# Redesigning a nanobody against ribosomal protein uL18

The target is the bacterial large ribosomal subunit protein uL18.

Target sequence: MATARDRKRKKIRAKISGTSTRPRLSVFKSNTAIYAQLIDDEKASTLVSASGSDAGKVGQEIAKKAIAKKINKIVFDRGGYIYTGKILALAEGARKAGLKF

Starting nanobody, numbered sequentially along the chain as shown: QVQLQESGGGLVQAGGSLRLSCAASERISSGTILGWFRQAPGREREFLAQIQWSSGRTYYAESVKDRTTISRDNAKNTVYLEMNNLNADDTGIYFCAALVFGGSRSSDPELYWGQGTQVTVSS

Predicted complex (target, then binder):
Amino acid sequence: MATARDRKRKKIRAKISGTSTRPRLSVFKSNTAIYAQLIDDEKASTLVSASGSDAGKVGQEIAKKAIAKKINKIVFDRGGYIYTGKILALAEGARKAGLKF
Amino acid sequence: QVQLQESGGGLVQAGGSLRLSCAASERISSGTILGWFRQAPGREREFLAQIQWSSGRTYYAESVKDRTTISRDNAKNTVYLEMNNLNADDTGIYFCAALVFGGSRSSDPELYWGQGTQVTVSS
């Protein structure tokens, strides 16, 4: 059973979660494709998604879909996620298409 | 805030090689992805290569993977790009970029760019 002191120590760790106005970018890769999602963690919902073999194009697509929904700011996922593939190319594509991060 | 400074550009003969350096102004965090882009005159910026700082894992654009190497020196906070067998299509400005995850600095942007270094390939 955790003590009050143990609960306080666990509360100190940093947290990052997505909202409807600053959703969380989650990216993963299969053998042939890159998948991106913008997630609203408060509603436990995916706001927009994109996938494809060209990371730069996936970044542009996710950003265009986000902007069409009036979303122009995001937070990057942290902790137990894995950025794989050409994540730098995806980020450049998203930034070029107008997302702010 | 990280600042990136590219060096090593200049005039190179066709068939030759380039070796570029990108020095970071501060210690690079373990989650950071660094890489290289280039922009030829009249063209969009093109991804070349990236390296995950902590693991050294690399990824390359298909068009250049057979002649390109990205590497890092942890002690010098520096990332390198080497490209062989250059041709006129390799002429352009080469940019270093850093993607920082989990931004704890509320005022800092997550994607950082260097100012670029010109590479010109002559025949």

Every structure and every binding outcome below was computed, by modelling each complex and judging its interface, and none was measured.

## 1. Q50Y and L111P

The first round paired Q50Y in CDR2 with L111P in CDR3. It was predicted to be strongly harmful, and the starting design remained the current lead. There, the side chain of Q50 hydrogen-bonded to the target's backbone at G85, I87 and L88, while L111 packed on the target's R95 and F101 and made a backbone hydrogen bond to R95. The model could not place the variant reliably, so its new contacts cannot be read. Tyrosine lacks glutamine's amide group, which may be part of the reason.

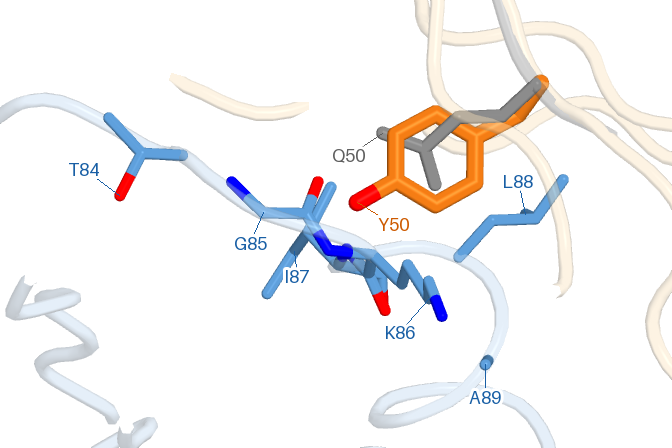
Close-up of Q50Y, with the old side chain in gray, the new one in orange and target residues including G85, I87 and L88 in blue; the variant is laid onto the earlier design's pose. These views use one predicted model apiece and draw its polar contacts as dashes; the text goes by what most predictions agree on, which may be fewer bonds.

## 2. Q50D and L111W

The next round changed the same two positions, this time to Q50D and L111W. Again the modelled interface deteriorated badly, and the lead was unchanged. No dependable placement emerged, so the fate of Q50's hydrogen bonds and L111's packing is unknown. Aspartate is shorter than glutamine and carries a negative charge instead of an amide, so it probably could not replace that set of hydrogen bonds. The tryptophan's own effect cannot be separated out.

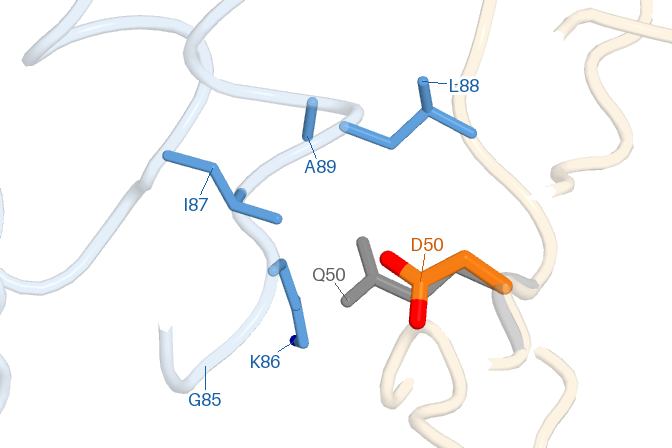
Close-up of Q50D, laid onto the earlier design's pose, with the target's G85, K86, I87, L88 and A89.

## 3. L99V and F101P

Both mutations in this round, L99V and F101P, fell in CDR3. Together they were predicted to impair binding, and the current lead stood. In that lead, L99 packed on the target's F76, I87 and A91, and the binder's F101 packed on F76 and Y83. In the variant, V99 touched the target's F28 instead and P101 had no lasting contact. The whole binder had also settled differently, so this is not a clean residue-by-residue comparison. Both replacements are smaller, and lost hydrophobic surface is a likely contributor.

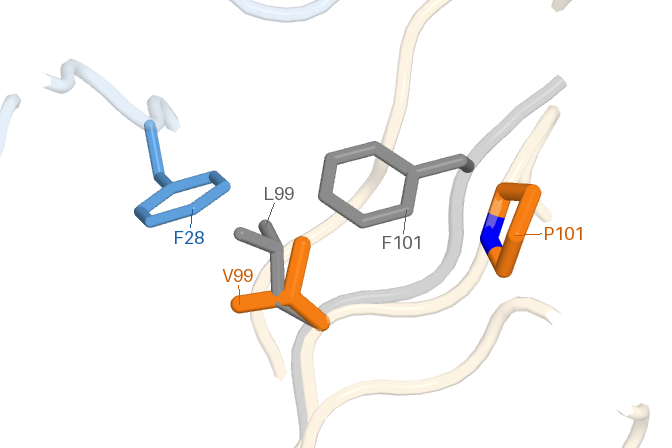
Close-up of L99V and F101P, with the old binder laid onto the new pose and the target's F28 shown.

## 4. A97G and L99I

This round combined A97G with L99I, again in CDR3. The prediction was strongly harmful, and the lead did not change. A97 had packed on the target's L88, and L99 on F76, I87 and A91. The variant gave no trustworthy pose, so what replaced those contacts is unclear. Glycine removes the small methyl group that met L88, while isoleucine keeps leucine's size but changes its shape. Neither difference obviously explains so large a drop.

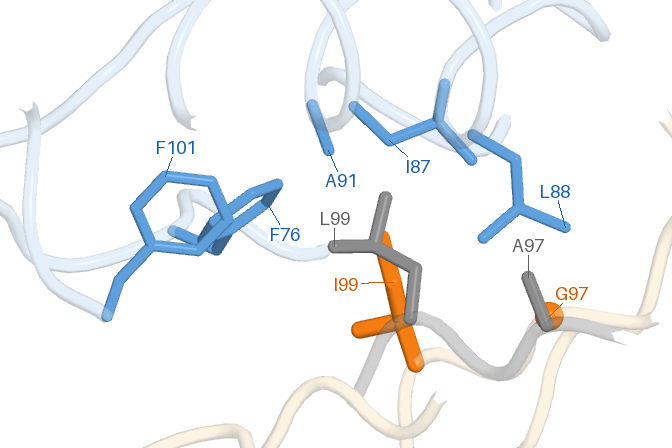
Close-up of L99I and A97G, with the target's F76, I87, L88, A91 and F101.

## 5. I33L, Q50R and F101I

Three mutations came together here: I33L in CDR1, Q50R in CDR2 and F101I in CDR3. The modelled interface deteriorated severely, leaving the lead as it was. I33 had packed on the target's I87, Q50 had held the backbone of G85, I87 and L88, and F101 had packed on F76 and Y83. With no reliable pose, none of these can be followed into the variant. One plausible problem is that arginine at position 50 brought a positive charge close to the target's K86.

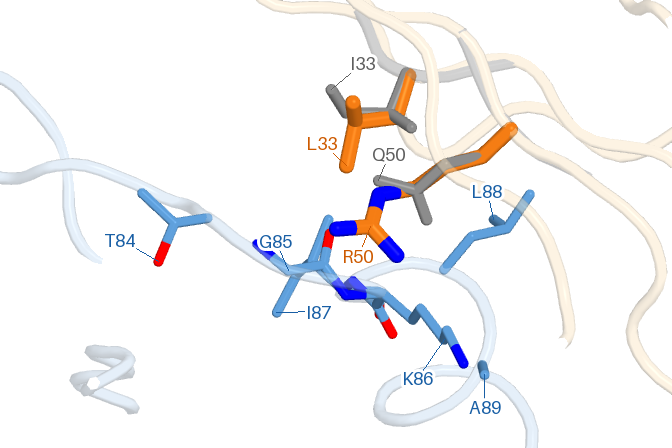
Close-up of Q50R and I33L, laid onto the earlier design's pose, with target residues including G85, K86, I87 and L88.

## 6. A97E, G102P and P109H

All three mutations in this round, A97E, G102P and P109H, lay in CDR3. The set was predicted to be very harmful, so the lead was kept. A97 had packed on the target's L88, whereas G102 and P109 had made only marginal contact, with R78 and F101 respectively. The variant's position on the target could not be modelled with confidence. A charged glutamate facing the hydrophobic L88 is a reasonable suspect, but the other two changes may have mattered as much.

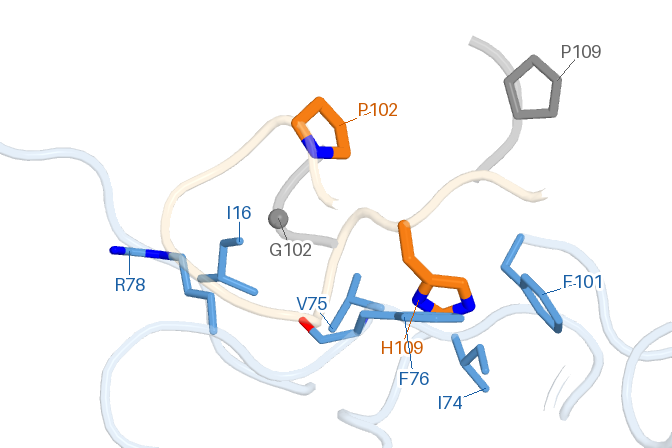
Close-up of P109H and G102P, laid onto the earlier design's pose, with target residues including F76, R78 and F101.

## 7. Q52E and P109F

This round joined Q52E in CDR2 to P109F in CDR3. It was predicted to impair binding, and the lead stayed put. Position 52 had no lasting target contact before or after. P109, which had only grazed the target's F101, became a phenylalanine packed on I74, V75, F76 and F101. More hydrophobic contact therefore came with a worse prediction, and the contacts do not show why.

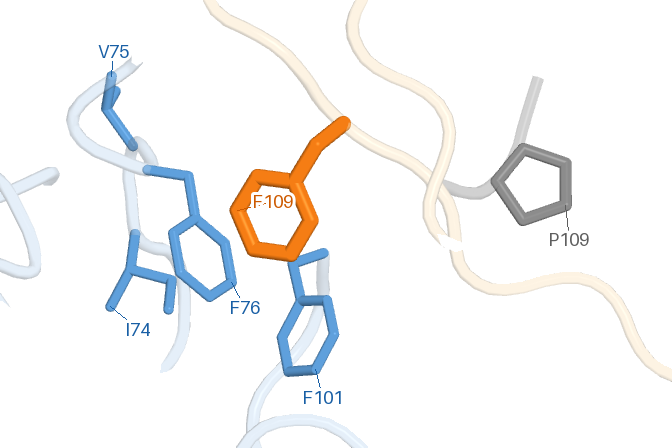
Close-up of P109F, with the old binder laid onto the new pose and the target's I74, V75, F76 and F101.

## 8. Y59F and A97V

The mutations here were Y59F in CDR2 and A97V in CDR3. The pair was predicted to be helpful and became the current lead. Residue 59 had packed on the target's G85; as phenylalanine it also reached Y83 and T84. V97 touched L88 more lightly than A97 had. Elsewhere, Q52 now packed on Y83, while the binder's F101 moved from Y83 to I82 and L111 lost its backbone hydrogen bond to R95. The wider hydrophobic contact at 59 may have helped, though the two mutations were not tested apart.

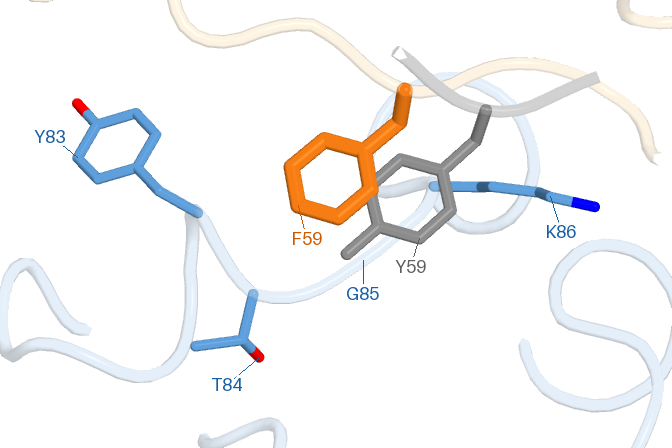
Close-up of Y59F, with the target's Y83, T84, G85 and K86.

## 9. F59Y and L111F

Working from the new lead, this round returned residue 59 to tyrosine with F59Y and added L111F in CDR3. The modelled interface deteriorated, and the lead was retained. Y59 kept its packing on the target's T84 and G85 but lost Y83. F111 gained L88, A91 and E92 while keeping R95 and F101, as expected of a larger side chain. S107 lost its packing on I16. The broader contact at 111 did not make up for whatever was lost, and the contacts do not settle the cause.

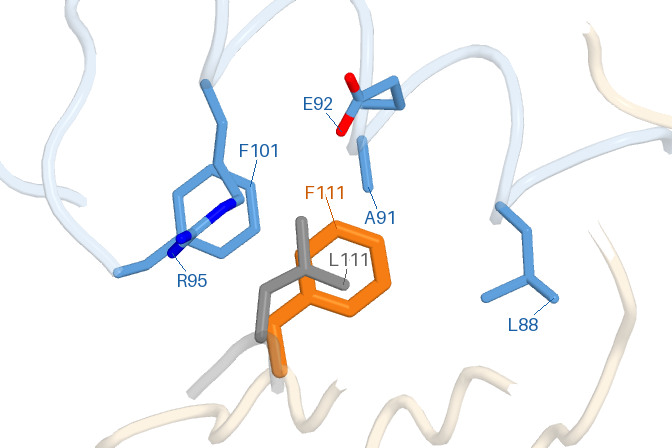
Close-up of L111F, with the target's L88, A91, E92, R95 and F101.

## 10. Q52E, S106R and P109F

This round put Q52E in CDR2 together with S106R and P109F in CDR3. The combination was predicted to be strongly harmful, and the lead was unchanged. Q52 had packed on the target's Y83; E52 merely brushed I82. F109 again spread over I74, V75, F76 and F101, and R106 made a backbone hydrogen bond to R22. The added contacts did not rescue the design. Placing an arginine near the target's R22 and R78 probably introduced repulsion between like charges.

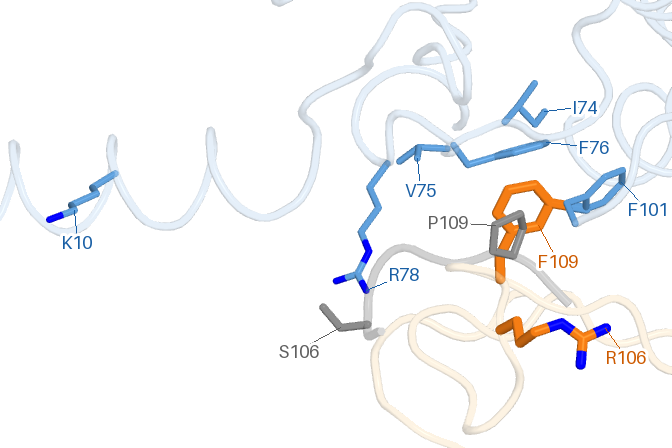
Close-up of P109F and S106R, with target residues including F76, R78 and F101.

## 11. G35V and S106Q

G35V in CDR1 and S106Q in CDR3 were tried together. They were predicted to be very harmful, and the lead held. Neither original residue did much at the interface: G35 lightly touched the target's L88, and S106 lightly touched R78. The variant had no dependable pose. Since glycine has no side chain, valine's added bulk may not have fitted at position 35, though the glutamine could also have contributed.

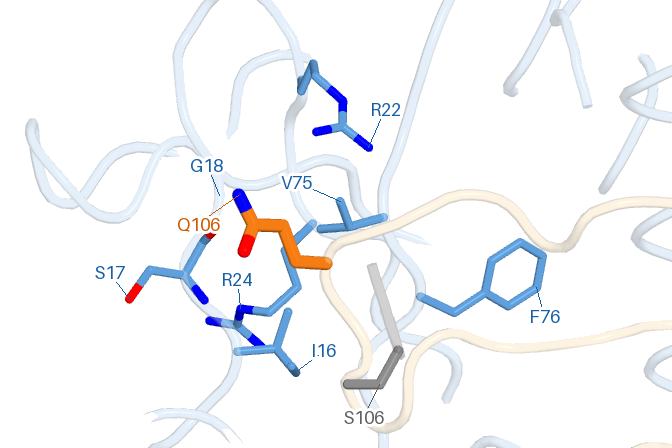
Close-up of S106Q, laid onto the earlier design's pose, with target residues including R22, V75 and F76.

## 12. F59Y and S106P

This round joined F59Y in CDR2 to S106P in CDR3. The modelled interface improved, and the pair was carried forward as the current lead. F59 had packed on the target's Y83, T84 and G85; Y59 packed on G85 and K86, and its side chain hydrogen-bonded to the backbone of G85. P106 lost the slight touch on R78. Q52 gained a side-chain hydrogen bond to the backbone of G80, and the binder's F101 packed on Y83 again. Tyrosine's hydroxyl allows a hydrogen bond that phenylalanine cannot make, which may explain part of the gain.

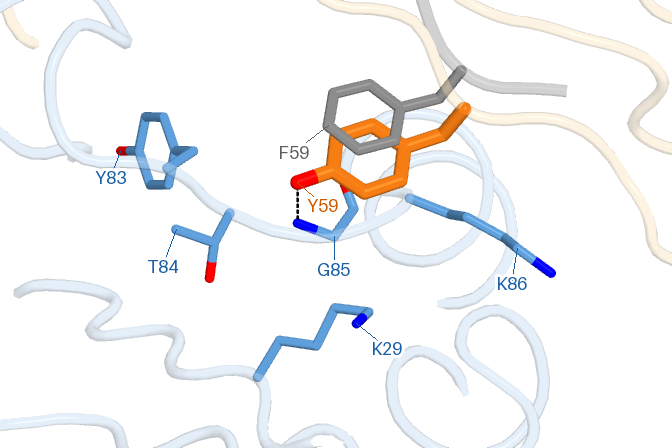
Close-up of F59Y, with the target's K29, Y83, T84, G85 and K86.

## 13. T32S and G35P

Two CDR1 mutations, T32S and G35P, made up this round. The result was predicted to be strongly harmful, and the lead was not replaced. T32 had no lasting target contact, and G35 had only a faint one with the target's L88. The model found no reliable placement for the variant. Threonine to serine is a mild change, so the more likely culprit is proline, which is bulkier and more rigid than glycine.

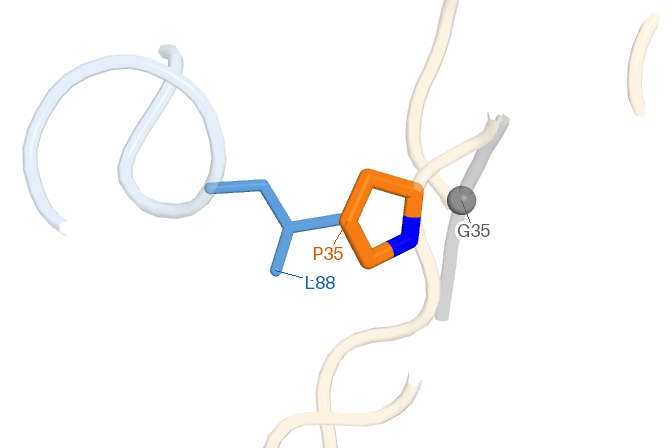
Close-up of G35P, laid onto the earlier design's pose, with the target's L88.

## 14. G103S and L111F

G103S and L111F, both in CDR3, were introduced together. They were predicted to be harmless, with no real change either way, so the lead was kept. S103 lightly touched the target's R78, where G103 had made no steady contact. In this lead L111 packed only on F101, while F111 also covered A91, E92 and R95. The larger ring explains the wider contact, but not why it brought no predicted gain.

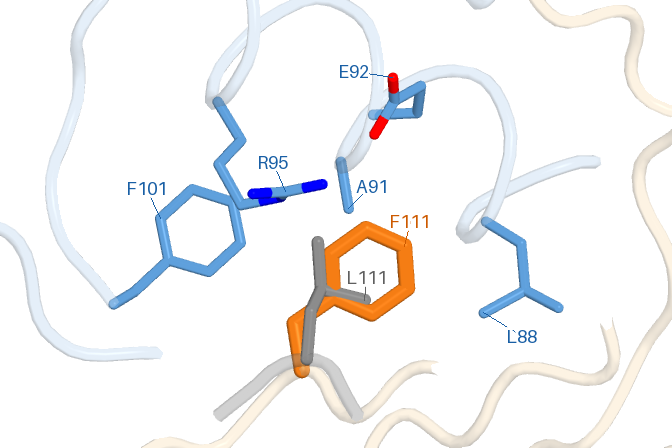
Close-up of L111F, with the target's L88, A91, E92, R95 and F101.

## 15. G35I and Y59G

This round set G35I in CDR1 beside Y59G in CDR2. Binding was predicted to be severely impaired, and the lead remained in place. Y59 had packed on the target's G85 and K86 and hydrogen-bonded through its side chain to the backbone of G85; glycine has no side chain with which to do either. G35 had barely met L88. No trustworthy pose was obtained, so the loss at 59 and the added bulk at 35 are both candidates.

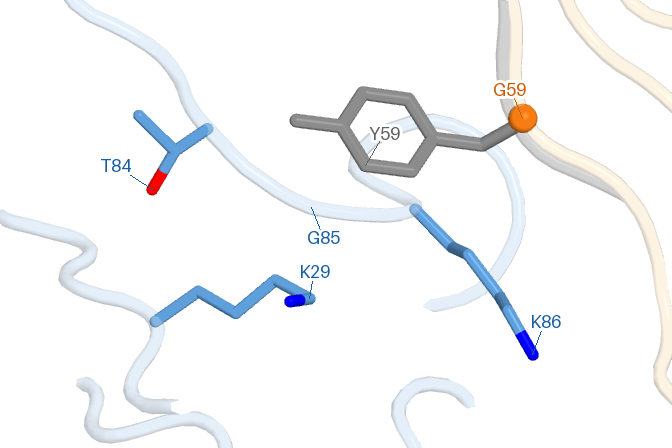
Close-up of Y59G, laid onto the earlier design's pose, with the target's K29, T84, G85 and K86.

## 16. V97A, E110S and L111F

Three CDR3 mutations, V97A, E110S and L111F, were combined here. They were predicted to be helpful, and the triple variant became the current lead. F111 packed on the target's L88, A91, E92, R95 and F101, where L111 had reached only F101. A97 touched L88 as lightly as V97 had, and S110 brushed F101. Q52 now hydrogen-bonded to the backbone of Y81, and L99 traded L88 for A91 and F101. The larger aromatic surface at 111 probably contributed, but the improvement belongs to the set.

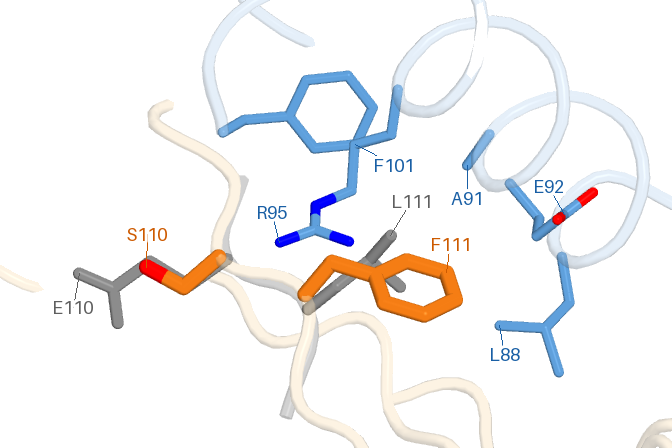
Close-up of L111F and E110S, with the target's L88, A91, E92, R95 and F101.

## 17. R105Y and F111L

Here R105Y was paired with F111L, both in CDR3. The pair was predicted to be harmful, and the lead was unchanged. R105 had sat near the target's R22, a pairing of like charges; Y105 instead packed on I16 and R78. L111 kept E92, R95 and F101 but lost L88 and A91, and Q52 lost its hydrogen bond to Y81. The smaller side chain at 111 is a plausible cause, since it covered less of the target.

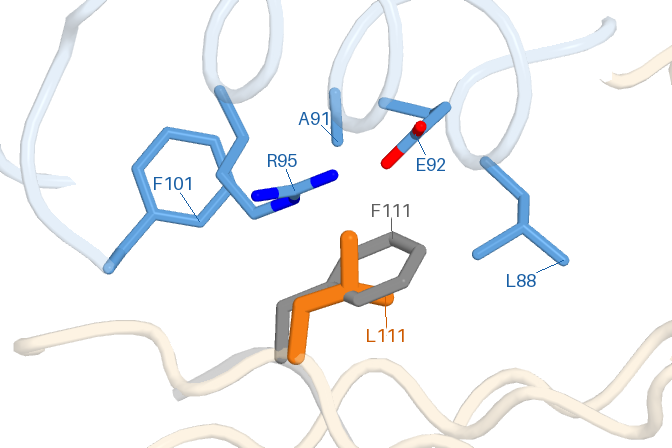
Close-up of F111L, with the target's L88, A91, E92, R95 and F101.

## 18. A98R and F111Y

This round brought together A98R and F111Y in CDR3. The modelled interface deteriorated sharply, and the lead stood. A98 had lightly touched the target's L88, and F111 had packed on L88, A91, E92, R95 and F101. The variant's pose was too uncertain to show what became of either. Arginine put a large, charged group beside the hydrophobic L88, which may have been costly; the tyrosine's share is unknown.

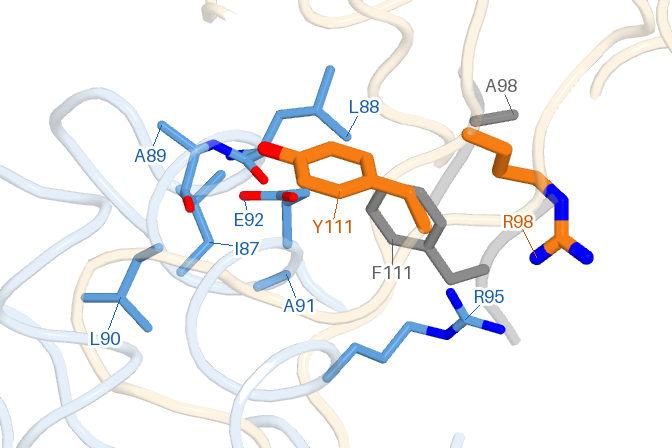
Close-up of F111Y and A98R, laid onto the earlier design's pose, with target residues including L88, A91, E92 and R95.

## The final design

The best design was the one reached in round 16. It differs from the starting nanobody by S106P, E110S and L111F, since positions 59 and 97 returned to their original residues. Its interface was predicted to be far better than the starting one, and its pose was modelled with confidence.

Final sequence: QVQLQESGGGLVQAGGSLRLSCAASERISSGTILGWFRQAPGREREFLAQIQWSSGRTYYAESVKDRTTISRDNAKNTVYLEMNNLNADDTGIYFCAALVFGGSRPSDPSFYWGQGTQVTVSS

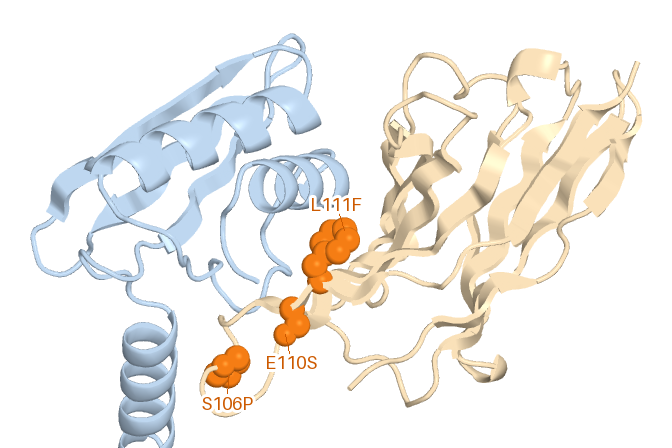
The whole final complex, with the target in pale blue, the binder in pale orange and the side chains that differ from the start as orange spheres.

## What this target wants from a binder

The predictions favor a binder that lays hydrophobic side chains along the target's I87, L88 and A91 and hydrogen-bonds to the exposed backbone around G85. In the final model, I33, F37, F47 and L99 supply much of the hydrophobic contact. Valine and isoleucine at 99 both accompanied losses, so leucine is the safer choice there. The binder's F101 packs on F76 and G80, and proline and isoleucine at that position fared no better.

Q50 looks central. Its side chain reaches three backbone positions, and tyrosine, aspartate and arginine all came with large predicted losses, though never as single changes. Position 59 suits an aromatic residue: phenylalanine and tyrosine each appeared in an improved design, tyrosine can add a hydrogen bond to G85, and glycine appeared only in a failure.

At 111, phenylalanine covers the most target surface, but its value depended on its surroundings: it accompanied a loss, then no change, then a gain. Proline, tryptophan and tyrosine there all came with large losses, each beside another mutation.

The target's surface is rich in positive charge, and the final model pairs E44 with K96 and D108 with R22. Added arginines at 50, 98 and 106 all coincided with large losses, so new positive charge is best avoided. Negative charge is no cure-all, since glutamate at 52 or 97 did not help either. Glycine at 35 should stay, because valine, proline and isoleucine all accompanied failures. More contact is not enough by itself: phenylalanine at 109 touched more of the target in two designs that were both predicted to be worse.